Researcher: This site on glutathione peroxidase from Prunus mixes aromatic rings with polar groups, mostly on loops. How can a small helical binder cover the rings while satisfying the hydrogen bonds it takes from water?

The target is: MGTYVAGSLDAKGKDVDLSVYRGKVLLIVNVASECGLTDENYPELTKLYQQYKDQGLEILAFPCNQFAAQEPGSNQQIEEFVCTRFKSGFQIFDKIEVNGDNAAPLYKFLRLGKWGFFDDDIQWNFAKFLVDKEGKVVNRYYPTTLPFSLEHDIKKLLAESHEC

The starting minibinder is: MFSEKQIKKDILFELAYAYYKDKSAFTEERIIEVYEKLAKYYPDFDFEKLLKEALENPEKLKKEALELFKKIKK

A model of the two together, with the target as the first chain:
């Protein structure tokens, strides 16, 4: 059964009802501009989005400053940096927390998945989750797993039928 | 399929992350635990040779894991 979590904020400070993404395959990633993983991840995220967006892929990027303070800028600075440097067309949300009592509801939900081997907090910048067309969180990936490594799983999920 | 290079990077990350949380965590027992955890995560990949190599030179493995994490924290 697919589940969407309300209450996440976009880069313009508005609440986002993630149910609006029902029927799409979602790649959800917490991001940072000043991480050693930034230059390896953003180009591949951008290419995946360009290649699969018309087939129903959405990439939701959530800036987070909780890992070595590597996302210090304002929401506007972060969005401008990503757009200018990587020309990413996917959604950059307002900065959130992903761990602790003040974690965004989406991330509390994502972390509660039955991952067995990931049962703890988000480990670092660029942790990744895939959500199928029914809203079910189906995979979690390490920060060091680069976006192109997810391509096979994304294509599989995109090929699945969405049942209303 | 994940490449061996990508899988090795994830192994090093798990080891470095464990050490980051607990400086005493770079032990033979922890190395085995991490490799077994990654074997569940990557069930189509044969970890036996990689684990044997890791246990033959755990200080090299530790150096590689810490180098990766140092670059990540940059």
């Amino acid at each position: 059964m697919g589940t969407y979590v309300a209450g996440s904020l976009d880069a313009k400070g508005k609440d986002v009802d993630l149910s609006v993404y029902r029927g799409k395959v979602l790649l959800i990633v917490n991001v940072a501009s000043e991480c050693g993983l930034t230059d390896e991840n953003y180009p591949e995220l951008t290419k995946l989005y360009q290649q699969y967006k018309d087939q129903g892929l959405e990439i939701l990027a959530f800036p987070c400053n909780q890992f070595a303070a590597q996302e210090p800028g304002s929401n506007q600075q972060i969005e401008e940096f990503v757009c200018t440097r990587f020309k990413s067309g996917f959604q950059i949300f307002d900065k959130i927390e992903v761990n602790g009592d003040n974690a965004a509801p989406l991330y509390k939900f994502l972390r509660l998945g039955k991952w067995g081997f990931f049962d703890d907090d988000i480990q670092w910048n660029f942790a990744k989750f895939l959500v199928d067309k029914e809203g079910k969180v189906v995979n979690r990936y390490y920060p060091t797993t680069l976006p192109f490594s997810l391509e096979h799983d994304i294509k599989k999920l995109l090929a699945e039928s969405h049942e209303c | 399929m994940f490449s061996e290079k990508q899988i090795k990077k994830d192994i090093l990350f798990e080891l470095a992350y464990a050490y980051y949380k607990d400086k005493s965590a770079f032990t033979e027992e922890r190395i085995i635990e991490v490799y077994e955890k990654l074997a569940k995560y990557y069930p189509d990949f044969d970890f036996e040779k990689l684990l044997k190599e890791a246990l033959e030179n755990p200080e090299k493995l530790k150096k590689e894991a810490l180098e990766l994490f140092k670059k990540i924290k940059k």

Modeller: Each candidate is compared with the reference, the best design so far. All structures and effects are computed, with outcomes drawn from interface scores rather than experiments.

Researcher: What comes of K to R at binder positions 9 and 74?

Modeller: This candidate is superior by the score and becomes the reference. On helix 1, R9 keeps the salt bridge to target E40 and adds a hydrogen bond to the backbone of target T144. The terminal R74, like the lysine, only grazes the target. Arginine's extra hydrogen bond donors may help at position 9, but neither replacement is isolated.

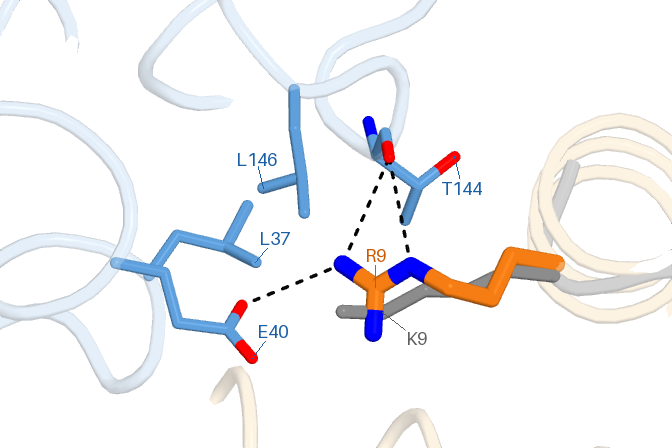
K to R at position 9, with the old side chain gray, the new one orange, and target L37, E40, T144 and L146 blue. These views use one predicted model apiece and draw its polar contacts as dashes; only those that persist from model to model count as bonds in the text.

Researcher: And Y to R at positions 17 and 41, with K to R at 73?

Modeller: That is inferior by the score. Positions 17 and 73 keep their contacts, but position 41, on helix 2, trades packing against target Y142 for a bond to the backbone of target R140. Binder E14 also loses its hydrogen bond to target Q123. Either loss might contribute.

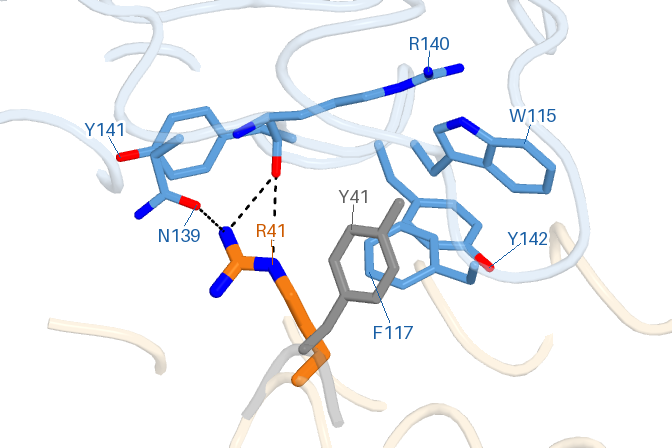
Y to R at position 41, beside target F117, R140 and Y142.

Researcher: What about E to D at position 14?

Modeller: The score is about level, so the reference stays. The shorter acid still bonds to target Q123 and rests against target Y142. Its hydrogen bond to that tyrosine disappears and seems dispensable.

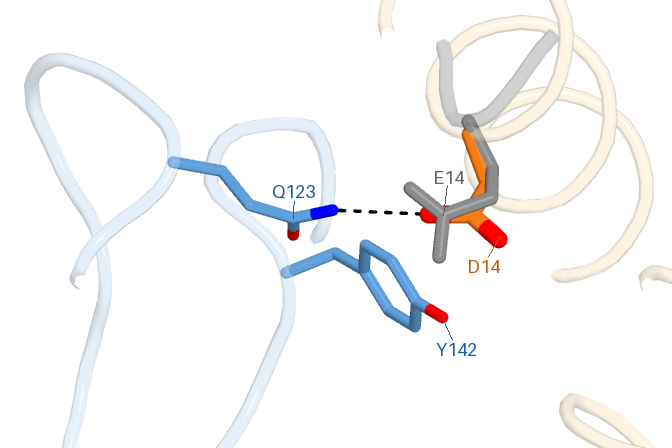
E to D at position 14, with target Q123 and Y142.

Researcher: Take D to F at position 10 and E to S at 14.

Modeller: By the score, the pair is far inferior, and no reliable binding arrangement is predicted. The original helix 1 acids hydrogen bond to target Q123, Y142, T144 and T145. Phenylalanine's side chain cannot do so, and serine may be too short, though their effects cannot be separated.

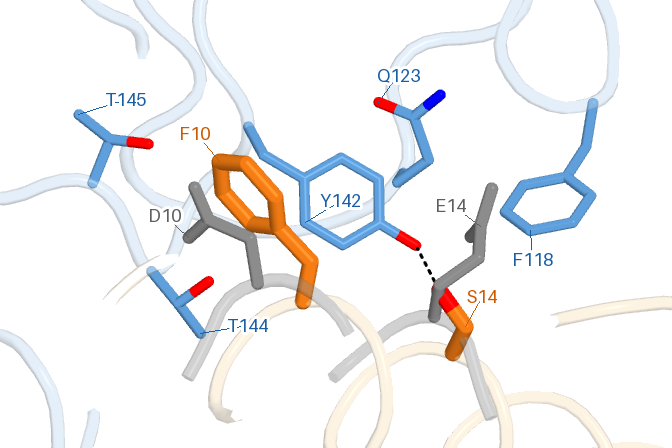
D to F at position 10 and E to S at 14, near target Q123, Y142, T144 and T145.

Researcher: How about Y to W at position 20, L to R at 38 and F to Y at 69?

Modeller: They score much like the reference and are not kept. Binder R38 adds a hydrogen bond to target Y142, and binder Y17 gains one to target D119, but binder positions 13, 20 and 69 lose contact with target W124. Gains and losses may cancel.

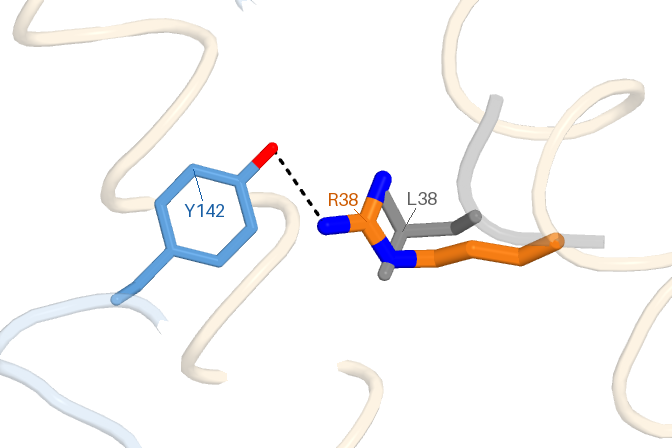
L to R at position 38 beside target Y142, with the old binder overlaid on the new pose.

Researcher: Suppose we take Q to Y at position 6, Y to I at 17 and Y to V at 41.

Modeller: The result is far inferior by the score. Binder Q6 bonds to the backbone of target T144 and L146, whereas tyrosine merely brushes target S149. Binder D10 also loses its bond to the backbone of target T145. New contacts from I17 to target W124 and V41 to target W115 apparently do not compensate.

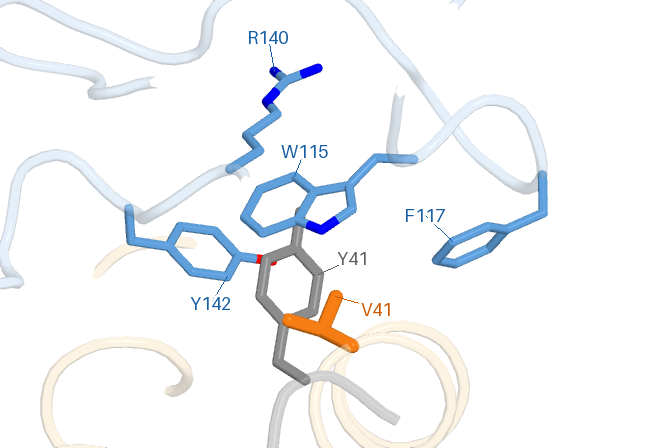
Y to V at position 41, among target W115, F117, R140 and Y142.

Researcher: What does F to W at position 13 do?

Modeller: It is superior by the score and is carried forward. Both rings sit against target Q123, W124, Y142, P143 and T144, but tryptophan also hydrogen bonds to Q123. Its indole likely suits this mixed patch by offering a broad face and an NH donor together. Binder Y41 also regains a bond to the backbone of target R140.

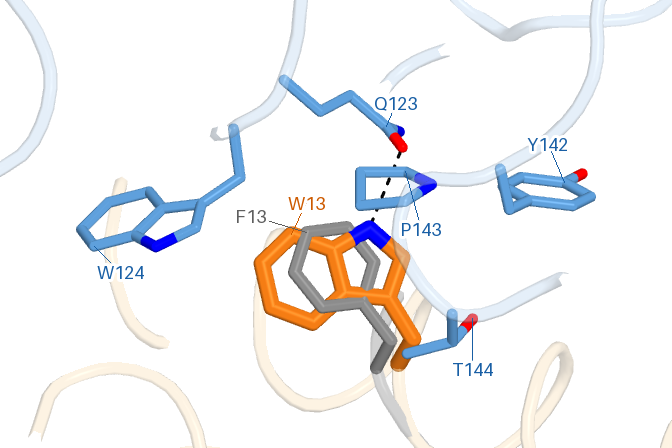
F to W at position 13, with target Q123, W124, Y142, P143 and T144.

Researcher: Then Y to M at position 17, Y to Q at 41 and I to V at 72?

Modeller: The score hardly moves, and the reference stands. M17 still lies against target Q123, Q41 retains target R140 and Y142, and V72 retains target G36, L37 and W124. These contacts appear not to require the original side chains.

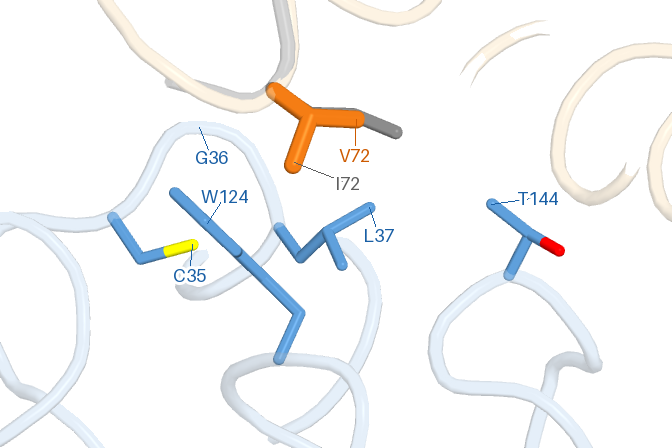
I to V at position 72, near target G36, L37 and W124.

Researcher: Consider F to Q at position 2, D to E at 10 and F to A at 69.

Modeller: This candidate is far inferior by the score, and its placement is uncertain. It removes the rings that meet target Y141 and W124 and lengthens the acid bonded to target T144 and T145. Any of these could be responsible.

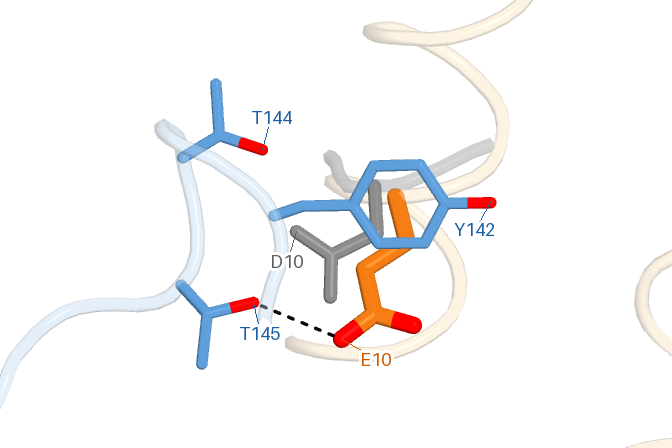
D to E at position 10, with target Y142, T144 and T145.

Researcher: And E to W at position 14 with K to S at 73?

Modeller: Far inferior by the score, again without a dependable docked structure. In the reference, E14 bonds to target Q123 and Y142, while K73 leans on target W124. Tryptophan may crowd the acid's site, but serine could share the blame.

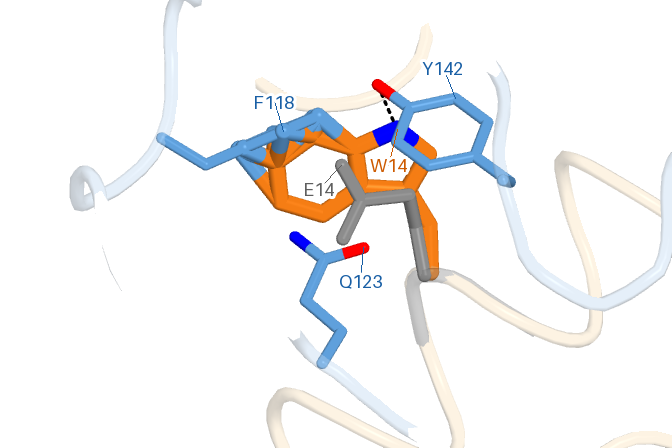
E to W at position 14, beside target F118, Q123 and Y142.

Researcher: What of I to V at position 72 alone?

Modeller: It roughly ties and is not adopted. On helix 4, valine still touches target L37 and W124, and the bond to target G36 runs between backbones, so the missing carbon seems unimportant.

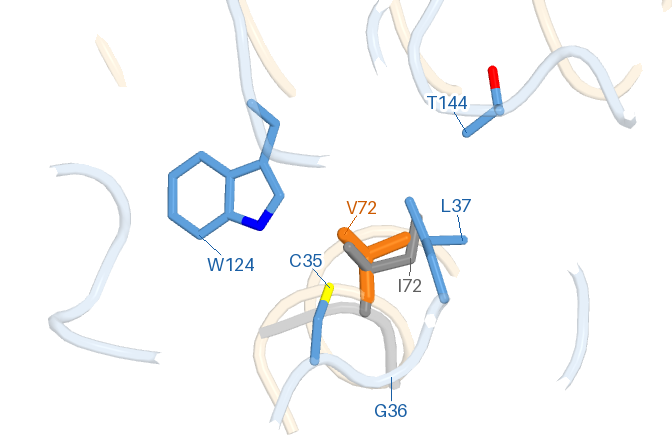
I to V at position 72, with target C35, G36, L37 and W124.

Researcher: How does R to H at position 9 fare?

Modeller: The score rates it far inferior. The salt bridge to target E40 and the bond to the backbone of target T144 both vanish, and binder Q6 loses bonds to target L146 and S149. Histidine, shorter and mostly neutral, probably lacks the necessary reach and charge.

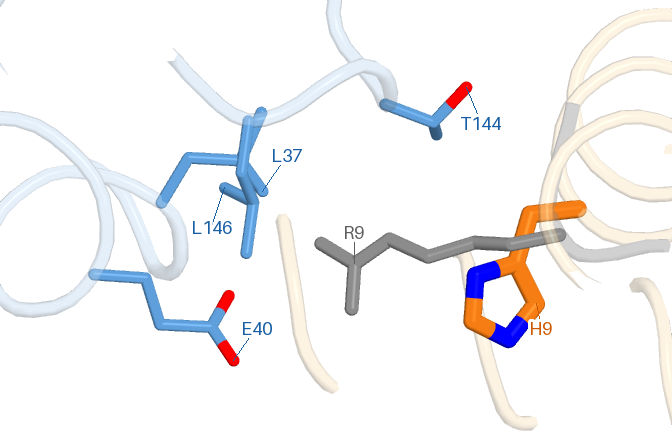
R to H at position 9, near target E40, T144 and L146.

Researcher: What about W to F at position 13, with Y to R at 17 and 41?

Modeller: Together they are far inferior by the score. Binder R17 gains a salt bridge to target D119, but binder positions 13 and 14 stop bonding to target Q123, and position 41 leaves target Y142. Those losses plausibly outweigh the new charge pair.

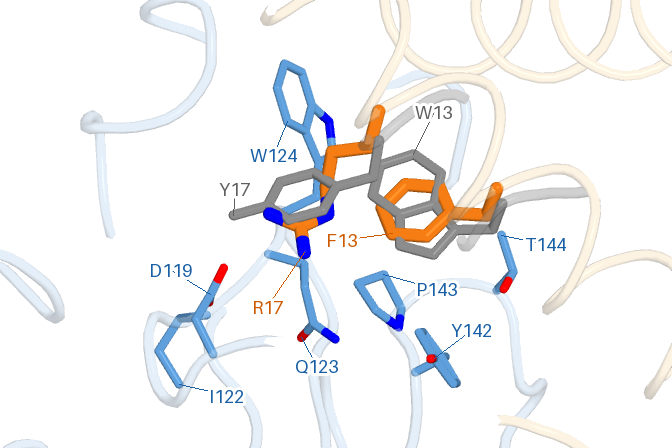
W to F at position 13 and Y to R at 17, with target D119, Q123, W124 and Y142.

Researcher: And I to V at positions 32 and 72, with Y to Q at 41?

Modeller: This combination is superior by the score and becomes the reference. Q41 and V72 preserve their predecessors' contacts, while position 32, on helix 2, has no lasting target contact before or after. Binder D10 gains packing against target T145, but it also does so in the level candidate containing Q41 and V72. The contacts leave this gain unexplained.

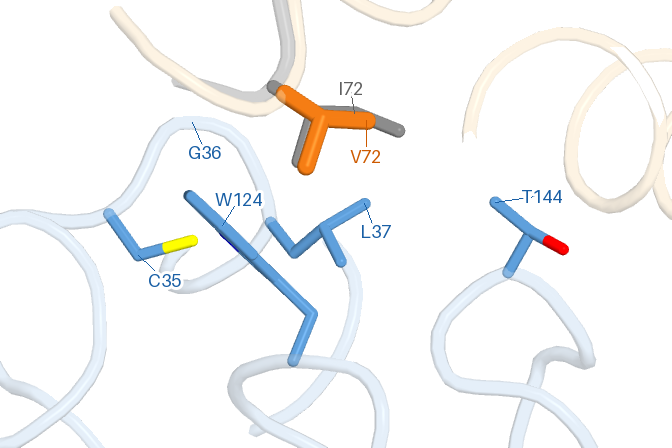
I to V at position 72, beside target G36, L37, W124 and T144.

Researcher: Take R to K at position 30 and K to I at 73.

Modeller: Little changes by the score, so neither is kept. Binder position 30 lets go of target F117. I73 preserves the contact with target W124 and a backbone hydrogen bond to target Q70, neither of which should need lysine's charge.

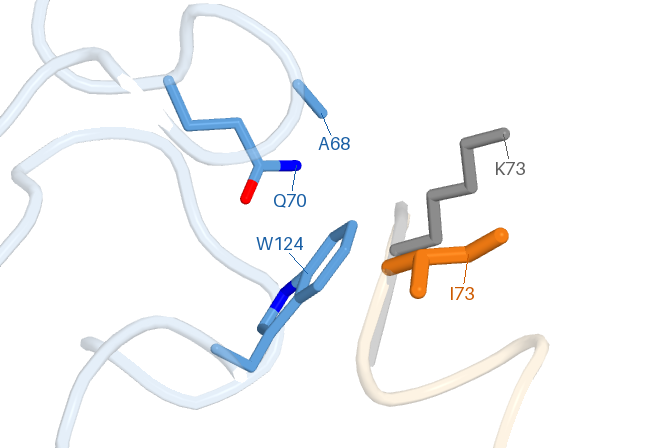
K to I at position 73, with target A68, Q70 and W124.

Researcher: What about E to D at position 14 and R to S at 30?

Modeller: It is comparable by the score, leaving the reference in place. Both positions lose touch with target F117, but D14 holds on to target Q123 and Y142, suggesting those F117 contacts matter little.

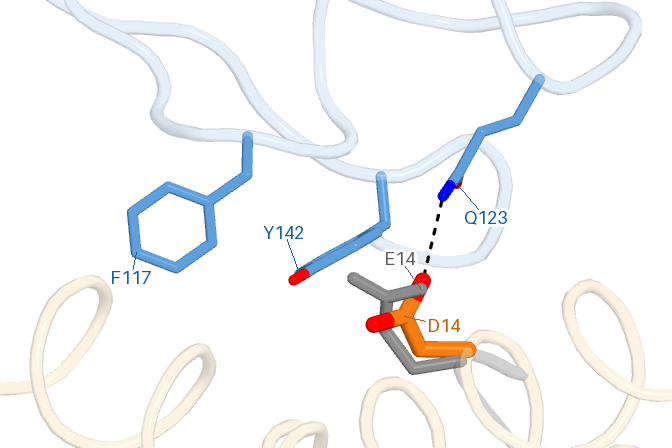
E to D at position 14, near target F117, Q123 and Y142.

Researcher: Which design is best overall?

Modeller: The one carrying K to R at positions 9 and 74, F to W at 13, I to V at 32 and 72, and Y to Q at 41. It is far superior to the start by the score, with a confidently predicted interface.

Its sequence is: MFSEKQIKRDILWELAYAYYKDKSAFTEERIVEVYEKLAKQYPDFDFEKLLKEALENPEKLKKEALELFKKVKR

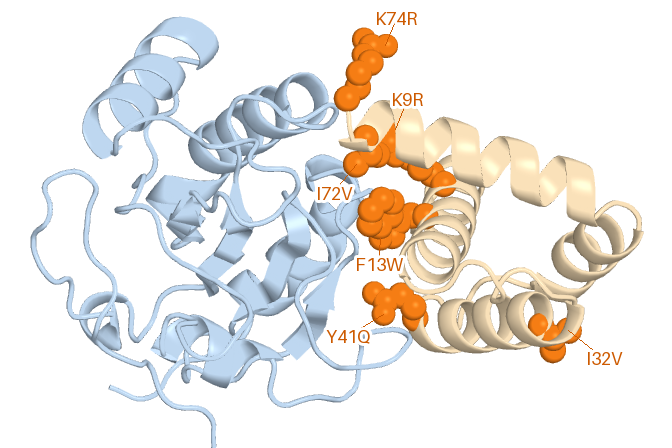
The whole final complex, with the target pale blue, the binder pale orange, and side chains that differ from the start as orange spheres.

Researcher: So what does this target want from a binder?

Modeller: The predictions favor an interface centred on helix 1. Position 9 wants a long cation reaching target E40, and position 13 a tryptophan that covers the patch around target W124 and Y142 while bonding to Q123. Binder Q6 and D10 bond to the target's T144 to L146 loop and look worth preserving, although they are only replaced alongside other residues. Either acid serves at position 14.

Farther out, the predictions tolerate tyrosine or glutamine at binder position 41 and isoleucine or valine at 72. They disfavor histidine at 9, combinations that put bulky rings at 6, 10 or 14, and those with arginine at both 17 and 41. The favored binder covers the target's rings while keeping its hydrogen bonds to the neighbouring loops.